The target is a GIY-YIG nuclease family protein from Xanthocytophaga flavus.

Target sequence: MYYYVYITTNPTKTTLYTGVTNDLARRMAEHRENRGNPGSFTGKYHCYKLLYYETFQNINDAISREKEIKLMKHDQKIALIQNQNPRMGFLWF

Starting nanobody, numbered sequentially along the chain: QVQLVEYGGGSVQAGGYLRLSCVASGSTFSDLFLGWYRQAPGKERELVASITNNGVLLYADSVKGRFTISRDNAKNTVYLQMNSLKPEDTAVYYCAAQDLSYNGEPYWGQGTQVTVSS

The predicted pose of the binder on its target:
């Protein structure tokens, strides 16, 4: 079983969201369907564009990594993303 | 501008295996985010597997444990090893590449037919 820790953004790349899932393709579709919904962070801030993900086989490692990334300052998250995705391009699904 | 050519499609009985390959040209291959998608008749195109420029893997649930994506940057080639094939894997398989050095839409290959008979 694979687990994914991921970072999404809004279309203008001003707000970042960090999440964890065992099905990244389904989760991205859910974020897209929920855009504009004020009941969630990703809906309210339109964070449905995927920038970055990491893959784990152990759920506890994935949860620990998600917490670590959530504690990063914005600039630190940008640096993390840019190590894999230097131009901040939206990863296509 | 990236050009993609798929190889390795064909017909096989259930339980069989196939290996698809996709050769890319026209860009720096090591910068490409690469993937395999498939489209069965009457269905939407769906992600099968992808691999980032740094080797981070993603699989659709329907193929986990059966399919393996890999890349060989020296040969400008991305592979899909398909094991334990099922009739529901029958589809046209497309190679896709996104050049992460540019913020643009993916490039697509022409597709290759995979047919799995029971």
């Amino acid at each position: 079983m694979y687990y994914y820790v991921y970072i999404t953004t809004n279309p203008t790349k001003t707000t970042l969201y960090t999440g964890v899932t065992n099905d990244l393709a389904r989760r991205m579709a859910e974020h897209r369907e929920n855009r504009g919904n004020p009941g969630s962070f990703t809906g309210k801030y339109h964070c449905y564009k995927l920038l970055y993900y990491e893959t784990f086989q152990n759920i506890n490692d994935a949860i620990s990594r998600e917490k670590e990334i959530k504690l990063m300052k914005h600039d630190q998250k940008i640096a993390l993303i840019q190590n894999q995705n230097p131009r901040m391009g939206f990863l296509w699904f | 501008q990236v050009q993609l050519v798929e190889y390795g499609g064909g017909s096989v009985q259930a339980g069989g295996y196939l290996r698809l390959s996709c050769v890319a040209s026209g860009s720096t291959f090591s910068d490409l985010f690469l993937g395999w998608y498939r489209q069965a008749p009457g269905k939407e195109r769906e992600l099968v597997a992808s691999i980032t420029n740094n080797g981070v893997l993603l699989y659709a649930d329907s193929v986990k444990g059966r399919f393996t994506i890999s890349r060989d940057n020296a040969k400008n080639t991305v592979y899909l090893q398909m094991n334990s094939l099922k009739p529901e894997d029958t589809a046209v398989y497309y190679c896709a590449a996104q050049d992460l050095s540019y913020n643009g839409e993916p490039y697509w290959g022409q597709g290759t037919q995979v047919t799995v008979s029971s």

All structures and binding outcomes here are computed predictions, not measurements.

## Mutant 1: positions 56 and 102

The binder gets p.Val56Asn in CDR2 and p.Tyr102Ile in CDR3. Neither old residue has assignable contacts, because the starting design cannot be placed reliably on the target. By the model's reckoning, this variant is a much stronger binder, and it becomes the baseline.

Asn56 lies against target Tyr53 and Glu54 and hydrogen bonds to the backbone of Tyr53 and Thr55, while Ile102 only grazes target Arg87. An amide suits an exposed strand edge, so Asn56 is the likelier contributor, though the mutations are not separated.

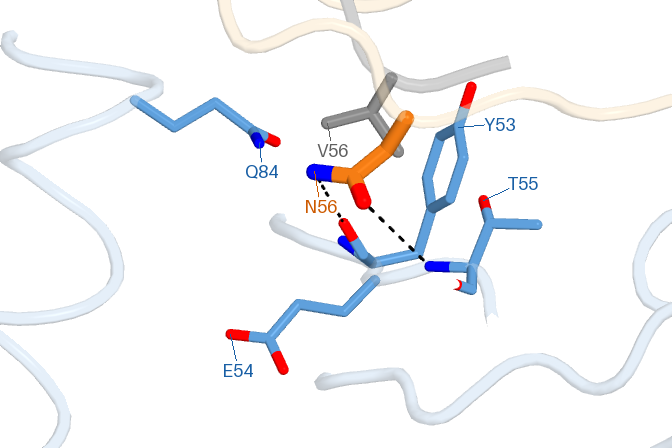
Binder p.Val56Asn near target Tyr53, Glu54, Thr55 and Gln84, with the old side chain gray, the new one orange and target residues blue. In every panel, a dashed line is a polar contact in that particular model; a bond that most other predictions lack is treated as absent in the text.

## Mutant 2: positions 50 and 58

Next come p.Ser50Lys and p.Leu58Asn in CDR2. Ser50 hydrogen bonds to target Tyr53, and Leu58 rests on target Tyr4, Leu24 and Tyr53. Here's the takeaway: predicted binding deteriorates sharply.

No dependable pose remains. Lysine may be too long for the serine's spot, and asparagine probably suits the hydrophobic patch poorly.

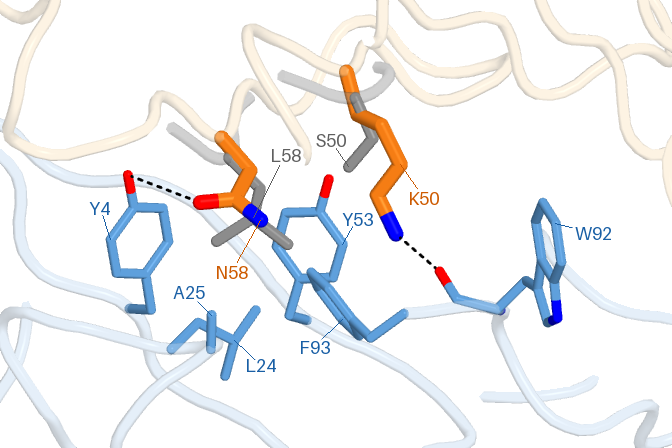
Binder p.Leu58Asn and p.Ser50Lys near target Tyr4, Leu24, Tyr53 and Trp92.

## Mutant 3: positions 56 and 57

Here p.Asn56Gly and p.Leu57Arg replace the asparagine on the target strand and a leucine whose backbone bonds to target Thr55. The variant's computed affinity falls steeply.

Arg57 keeps that backbone bond, but Gly56 only brushes target Tyr53 and Thr55. Losing the amide's hydrogen bonds is the likely cost.

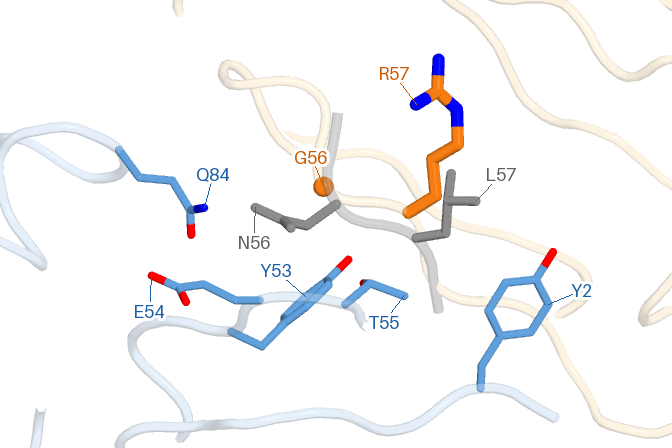
Binder p.Asn56Gly and p.Leu57Arg beside target Tyr53, Glu54 and Thr55.

## Mutant 4: positions 54, 56 and 102

This one combines p.Asn54Arg, p.Asn56Thr and p.Ile102Leu. Asn54 touches target Gln84, Asn56 grips the strand, and Ile102 skims target Arg87. In simulations of the complex, the variant binds far less favorably than the baseline.

The model cannot settle on a placement. Threonine may fail to reach the amide's backbone partners, although the bulky arginine could also be responsible.

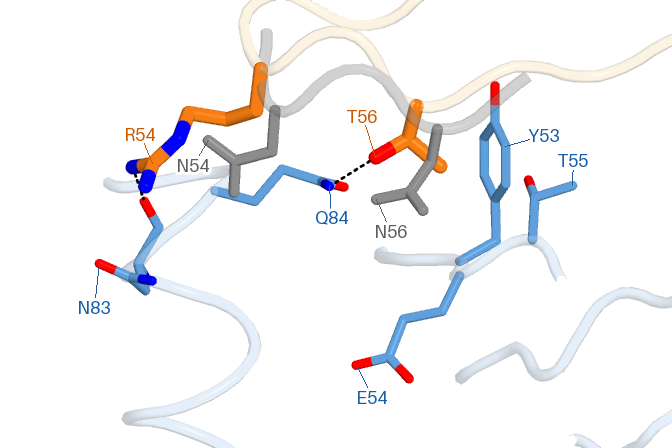
Binder p.Asn56Thr and p.Asn54Arg near target Tyr53, Thr55 and Gln84.

## Mutant 5: positions 33 and 54

The mutations are p.Phe33Tyr in CDR1 and p.Asn54Leu. Phe33 sits against target Tyr53 and Leu91, and Asn54 against target Gln84. The variant behaves as an improved binder in the model, and both mutations enter the baseline.

Tyr33 keeps the ring contacts and adds a hydrogen bond to the backbone of target Trp92. Leu54 still touches Gln84, which now also hydrogen bonds to binder Asn56. Either new bond could explain the gain.

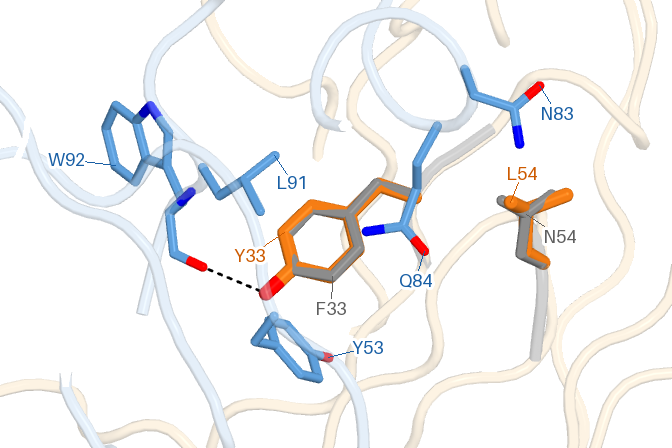
Binder p.Phe33Tyr and p.Asn54Leu near target Tyr53, Gln84, Leu91 and Trp92.

## Mutant 6: positions 54 and 57

Now p.Leu54Asn is paired with p.Leu57Ile. Leu54 contacts target Gln84, while Leu57 leans on target Tyr2 and bonds through its backbone to Thr55. The model rates this a weaker binder than the baseline.

Asn54 still meets Gln84, and Ile57 keeps the backbone bond but loses Tyr2. Binder Thr52 and Asn56 both lose their hydrogen bonds to Gln84, suggesting that these substitutions disturb how CDR2 sits.

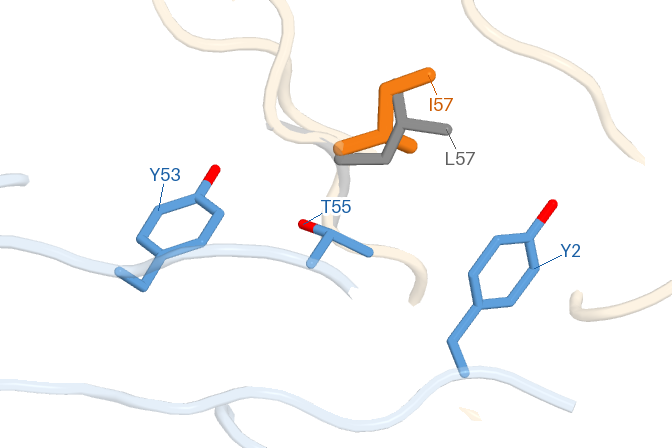
Binder p.Leu57Ile beside target Tyr2, Tyr53 and Thr55.

## Mutant 7: positions 51 and 106

With p.Ile51Thr and p.Pro106Ala, the outgoing residues are an isoleucine that grazes target Tyr53 and a CDR3 proline against target Trp92. The upshot is that predicted binding declines.

Both replacements keep those contacts. Binder Tyr33 and Gln98 gain contact with Trp92, while Leu57 loses target Tyr2. This doesn't clearly explain the drop; the old residues may help hold the loops in shape.

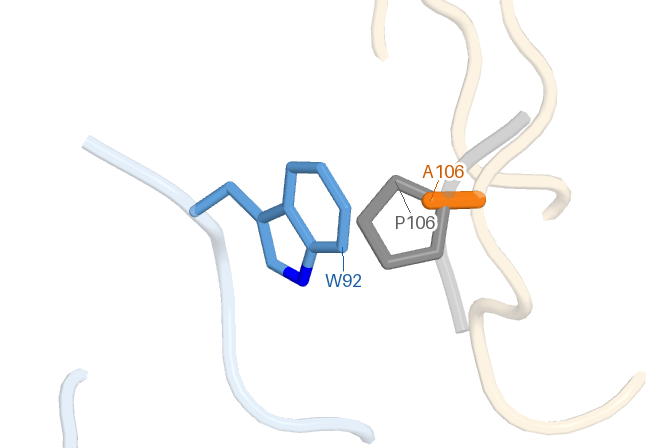
Binder p.Pro106Ala next to target Trp92.

## Mutant 8: positions 98, 102 and 103

CDR3 receives p.Gln98Lys, p.Ile102Val and p.Asn103Asp. Gln98 hydrogen bonds to the backbone of target Phe90 and Trp92, while Ile102 and Asn103 make glancing contact with target Arg87 and Gly89, respectively. Predicted affinity increases, and all three mutations are carried forward.

Asp103 forms a salt bridge with Arg87, Lys98 lies along target Gly89 and Phe93, and Val102 stays peripheral. The target's tail also shifts: binder Tyr33 now bonds to the backbone of Leu91 instead of Trp92 and touches Phe93, while binder Leu47 trades Phe93 for Trp92. The charge pair is an attractive explanation, but it is not tested alone.

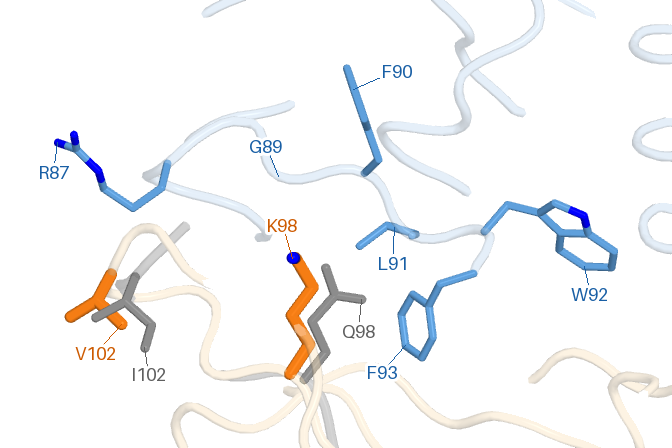
Binder p.Gln98Lys and p.Ile102Val near target Arg87, Gly89, Trp92 and Phe93.

## Mutant 9: positions 33, 56 and 57

This mutant carries p.Tyr33Leu, p.Asn56Ser and p.Leu57Thr. Tyr33 nestles among target Tyr53, Leu91 and Phe93, Asn56 bonds to the target strand and Gln84, and Leu57 bonds to Thr55. In simulation, it binds much less favorably than the baseline.

Its placement becomes uncertain. Leucine lacks the ring and hydroxyl, and serine is shorter than asparagine, so two anchors probably weaken together.

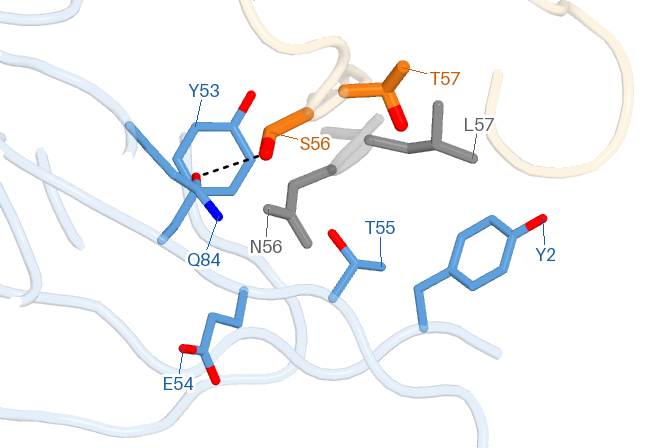
Binder p.Asn56Ser and p.Leu57Thr near target Tyr53, Thr55 and Gln84.

## Mutant 10: positions 56 and 57

Here p.Asn56Val and p.Leu57Thr change the neighbors that hydrogen bond to the target's Tyr53 to Thr55 stretch. The variant is modelled as a badly compromised binder.

Val56 keeps contact and a main-chain bond with target Tyr53, but has no amide for the other bonds. Thr57 loses its bond to Thr55, and binder Thr52 loses its bond to Gln84. New contacts from binder Tyr37 and Ala96 to target Phe93 apparently cannot compensate.

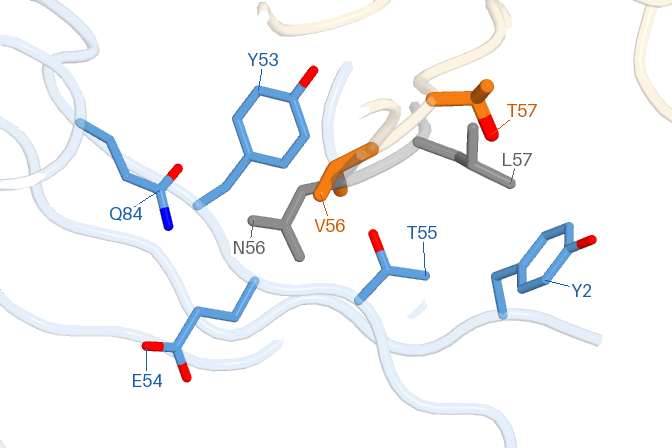
Binder p.Asn56Val and p.Leu57Thr beside target Tyr53, Glu54, Thr55 and Gln84.

## Mutant 11: positions 52 and 100

The pair is p.Thr52Leu and p.Leu100Gln. Thr52 touches target Tyr53 and hydrogen bonds to Gln84; Leu100 rests on target Asn85 and pairs backbones with Arg87. By the model's estimate, this is a far weaker binder than the baseline.

No reliable complex emerges. Leucine at 52 adds bulk and removes a hydroxyl, while glutamine at 100 may seat the loop less well.

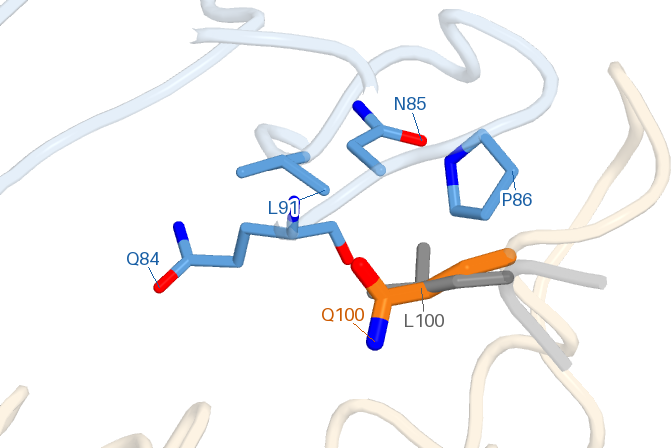
Binder p.Leu100Gln, laid onto the baseline's pose, near target Gln84, Asn85 and Pro86.

## Mutant 12: positions 33 and 58

Next, p.Tyr33Glu and p.Leu58Ser replace the ring against target Tyr53, Leu91 and Phe93 and the leucine against target Tyr4, Leu24 and Tyr53. The takeaway is that expected binding deteriorates greatly.

The model finds no convincing arrangement, plausibly because both hydrophobic patches now face polar side chains.

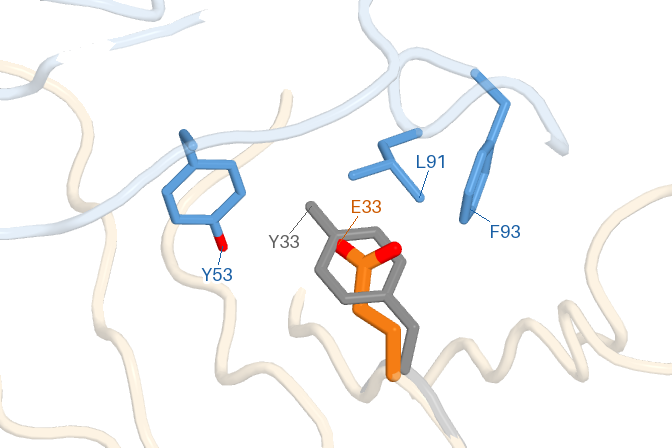
Binder p.Tyr33Glu, laid onto the baseline's pose, near target Tyr53, Leu91 and Phe93.

## Mutant 13: positions 33 and 57

This time it's p.Tyr33Arg with p.Leu57Thr, altering the ring beside target Leu91 and the residue bonded to target Thr55. Computed affinity drops heavily.

The pose is unresolved. A charged, flexible arginine probably fits the tyrosine's site poorly, but Thr57 also appears in mutants 9 and 10 and may share the blame.

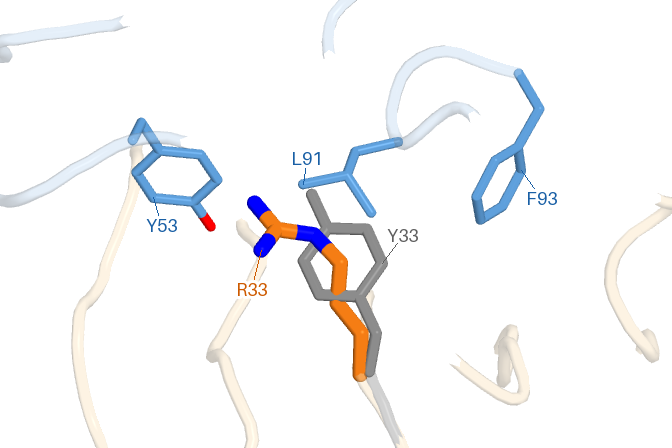
Binder p.Tyr33Arg, overlaid on the baseline's pose, with target Tyr53, Leu91 and Phe93.

## Mutant 14: positions 33, 50 and 54

The set is p.Tyr33Pro, p.Ser50Pro and p.Leu54Asp. Tyr33 and Ser50 both engage target Tyr53, and Leu54 touches target Gln84. The simulated complex is much less favorable than the baseline's.

The nanobody docks differently: Pro33 has no consistent partner, Pro50 meets target Leu91, and Asp54 forms a salt bridge with target Arg87. The prolines likely dismantle the original site, and a new charge pair does not make up for it.

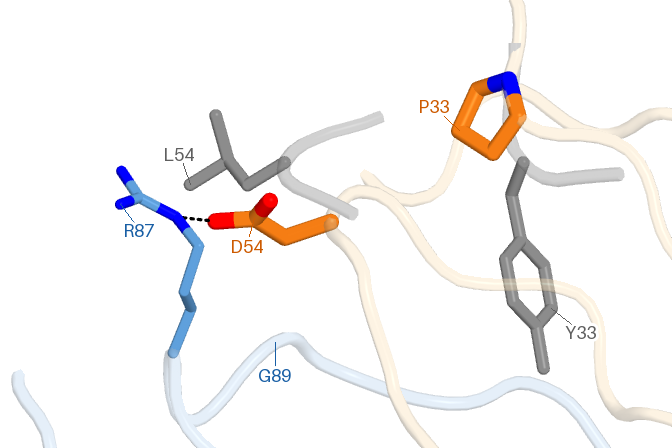
Binder p.Tyr33Pro and p.Leu54Asp, with the old binder laid onto the new pose, near target Arg87 and Gly89.

## Mutant 15: positions 33, 57 and 106

Here we have p.Tyr33Phe, p.Leu57Met and p.Pro106Tyr. Tyr33 bonds to the backbone of target Leu91, Leu57 bonds to target Thr55, and Pro106 rests on target Phe93. The variant behaves as a severely compromised binder in the prediction.

Phe33 keeps target Tyr53 and Leu91 but loses the hydrogen bond and Phe93, while Met57 retains its backbone bond. Tyr106 touches target Trp92 and bonds to its backbone, and Phe93 leaves binder Lys98 and Trp108 for Leu47. The missing hydroxyl and rearranged tail may both matter.

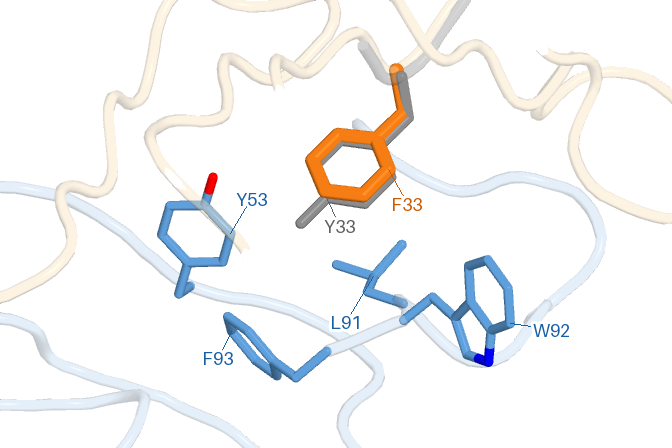
Binder p.Tyr33Phe near target Tyr53, Leu91, Trp92 and Phe93.

## Mutant 16: positions 33, 57 and 102

This combination is p.Tyr33Gln, p.Leu57Thr and p.Val102Thr. Tyr33 contacts target Tyr53, Leu91 and Phe93, Leu57 bonds to target Thr55, and Val102 skims target Arg87. The model reckons it a much weaker binder than the baseline.

No trustworthy pose results. Glutamine can hydrogen bond but probably cannot replace the ring's surface, and Thr57 again complicates the reading.

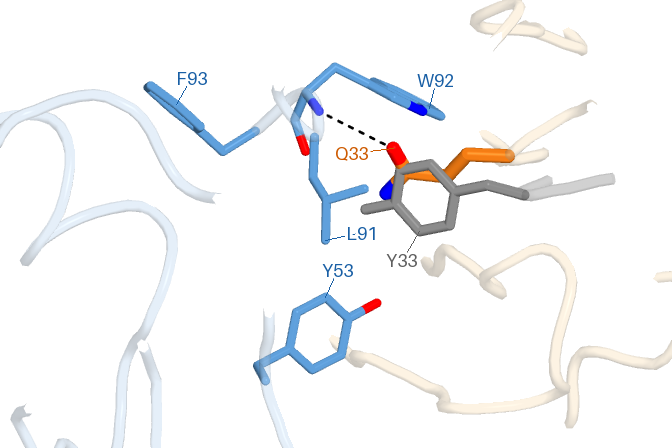
Binder p.Tyr33Gln among target Tyr53, Leu91, Trp92 and Phe93.

## The resulting design

The best design overall is mutant 8: QVQLVEYGGGSVQAGGYLRLSCVASGSTFSDLYLGWYRQAPGKERELVASITNLGNLLYADSVKGRFTISRDNAKNTVYLQMNSLKPEDTAVYYCAAKDLSVDGEPYWGQGTQVTVSS

It carries p.Phe33Tyr, p.Asn54Leu, p.Val56Asn, p.Gln98Lys, p.Tyr102Val and p.Asn103Asp. It is predicted to bind far better than the start, with a confidently modelled interface.

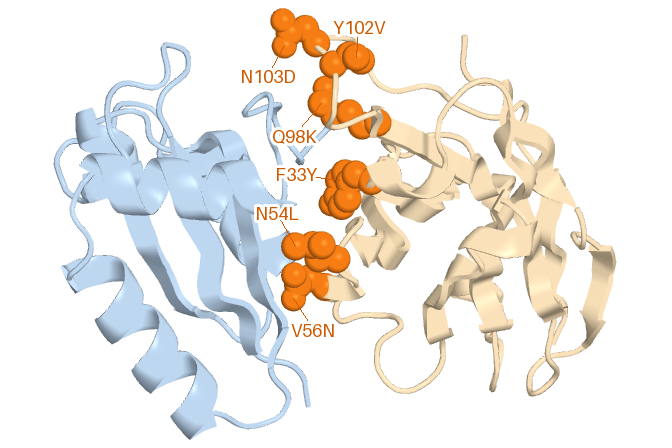
The whole final complex, with the target pale blue, the binder pale orange and side chains that differ from the start as orange spheres.

## What this target wants

Along the target's Tyr53 to Thr55 strand, the predictions favor CDR2 hydrogen bonding: an amide at binder position 56, the backbone of Leu57, and small hydroxyl side chains at 50 and 52. Thr52 and Asn56 also bond to target Gln84, with Leu54 alongside. Position 58 appears to need a hydrophobic side chain for target Tyr4, Leu24 and Tyr53.

At the target's tail, they favor tyrosine at binder position 33, offering a ring and a hydroxyl to Leu91. Binder Tyr37, Lys98, Pro106 and Trp108 surround target Phe93, and Leu47 meets Trp92. Binder Leu100 and an acidic residue at 103 engage target Arg87, while position 102 contributes little contact.

The predictions disfavor variants that lose the ring at 33 or the amide at 56, make 58 polar, enlarge 50 or 52, or put threonine at 57. Every mutant changes several residues, so these preferences are inferences from combinations.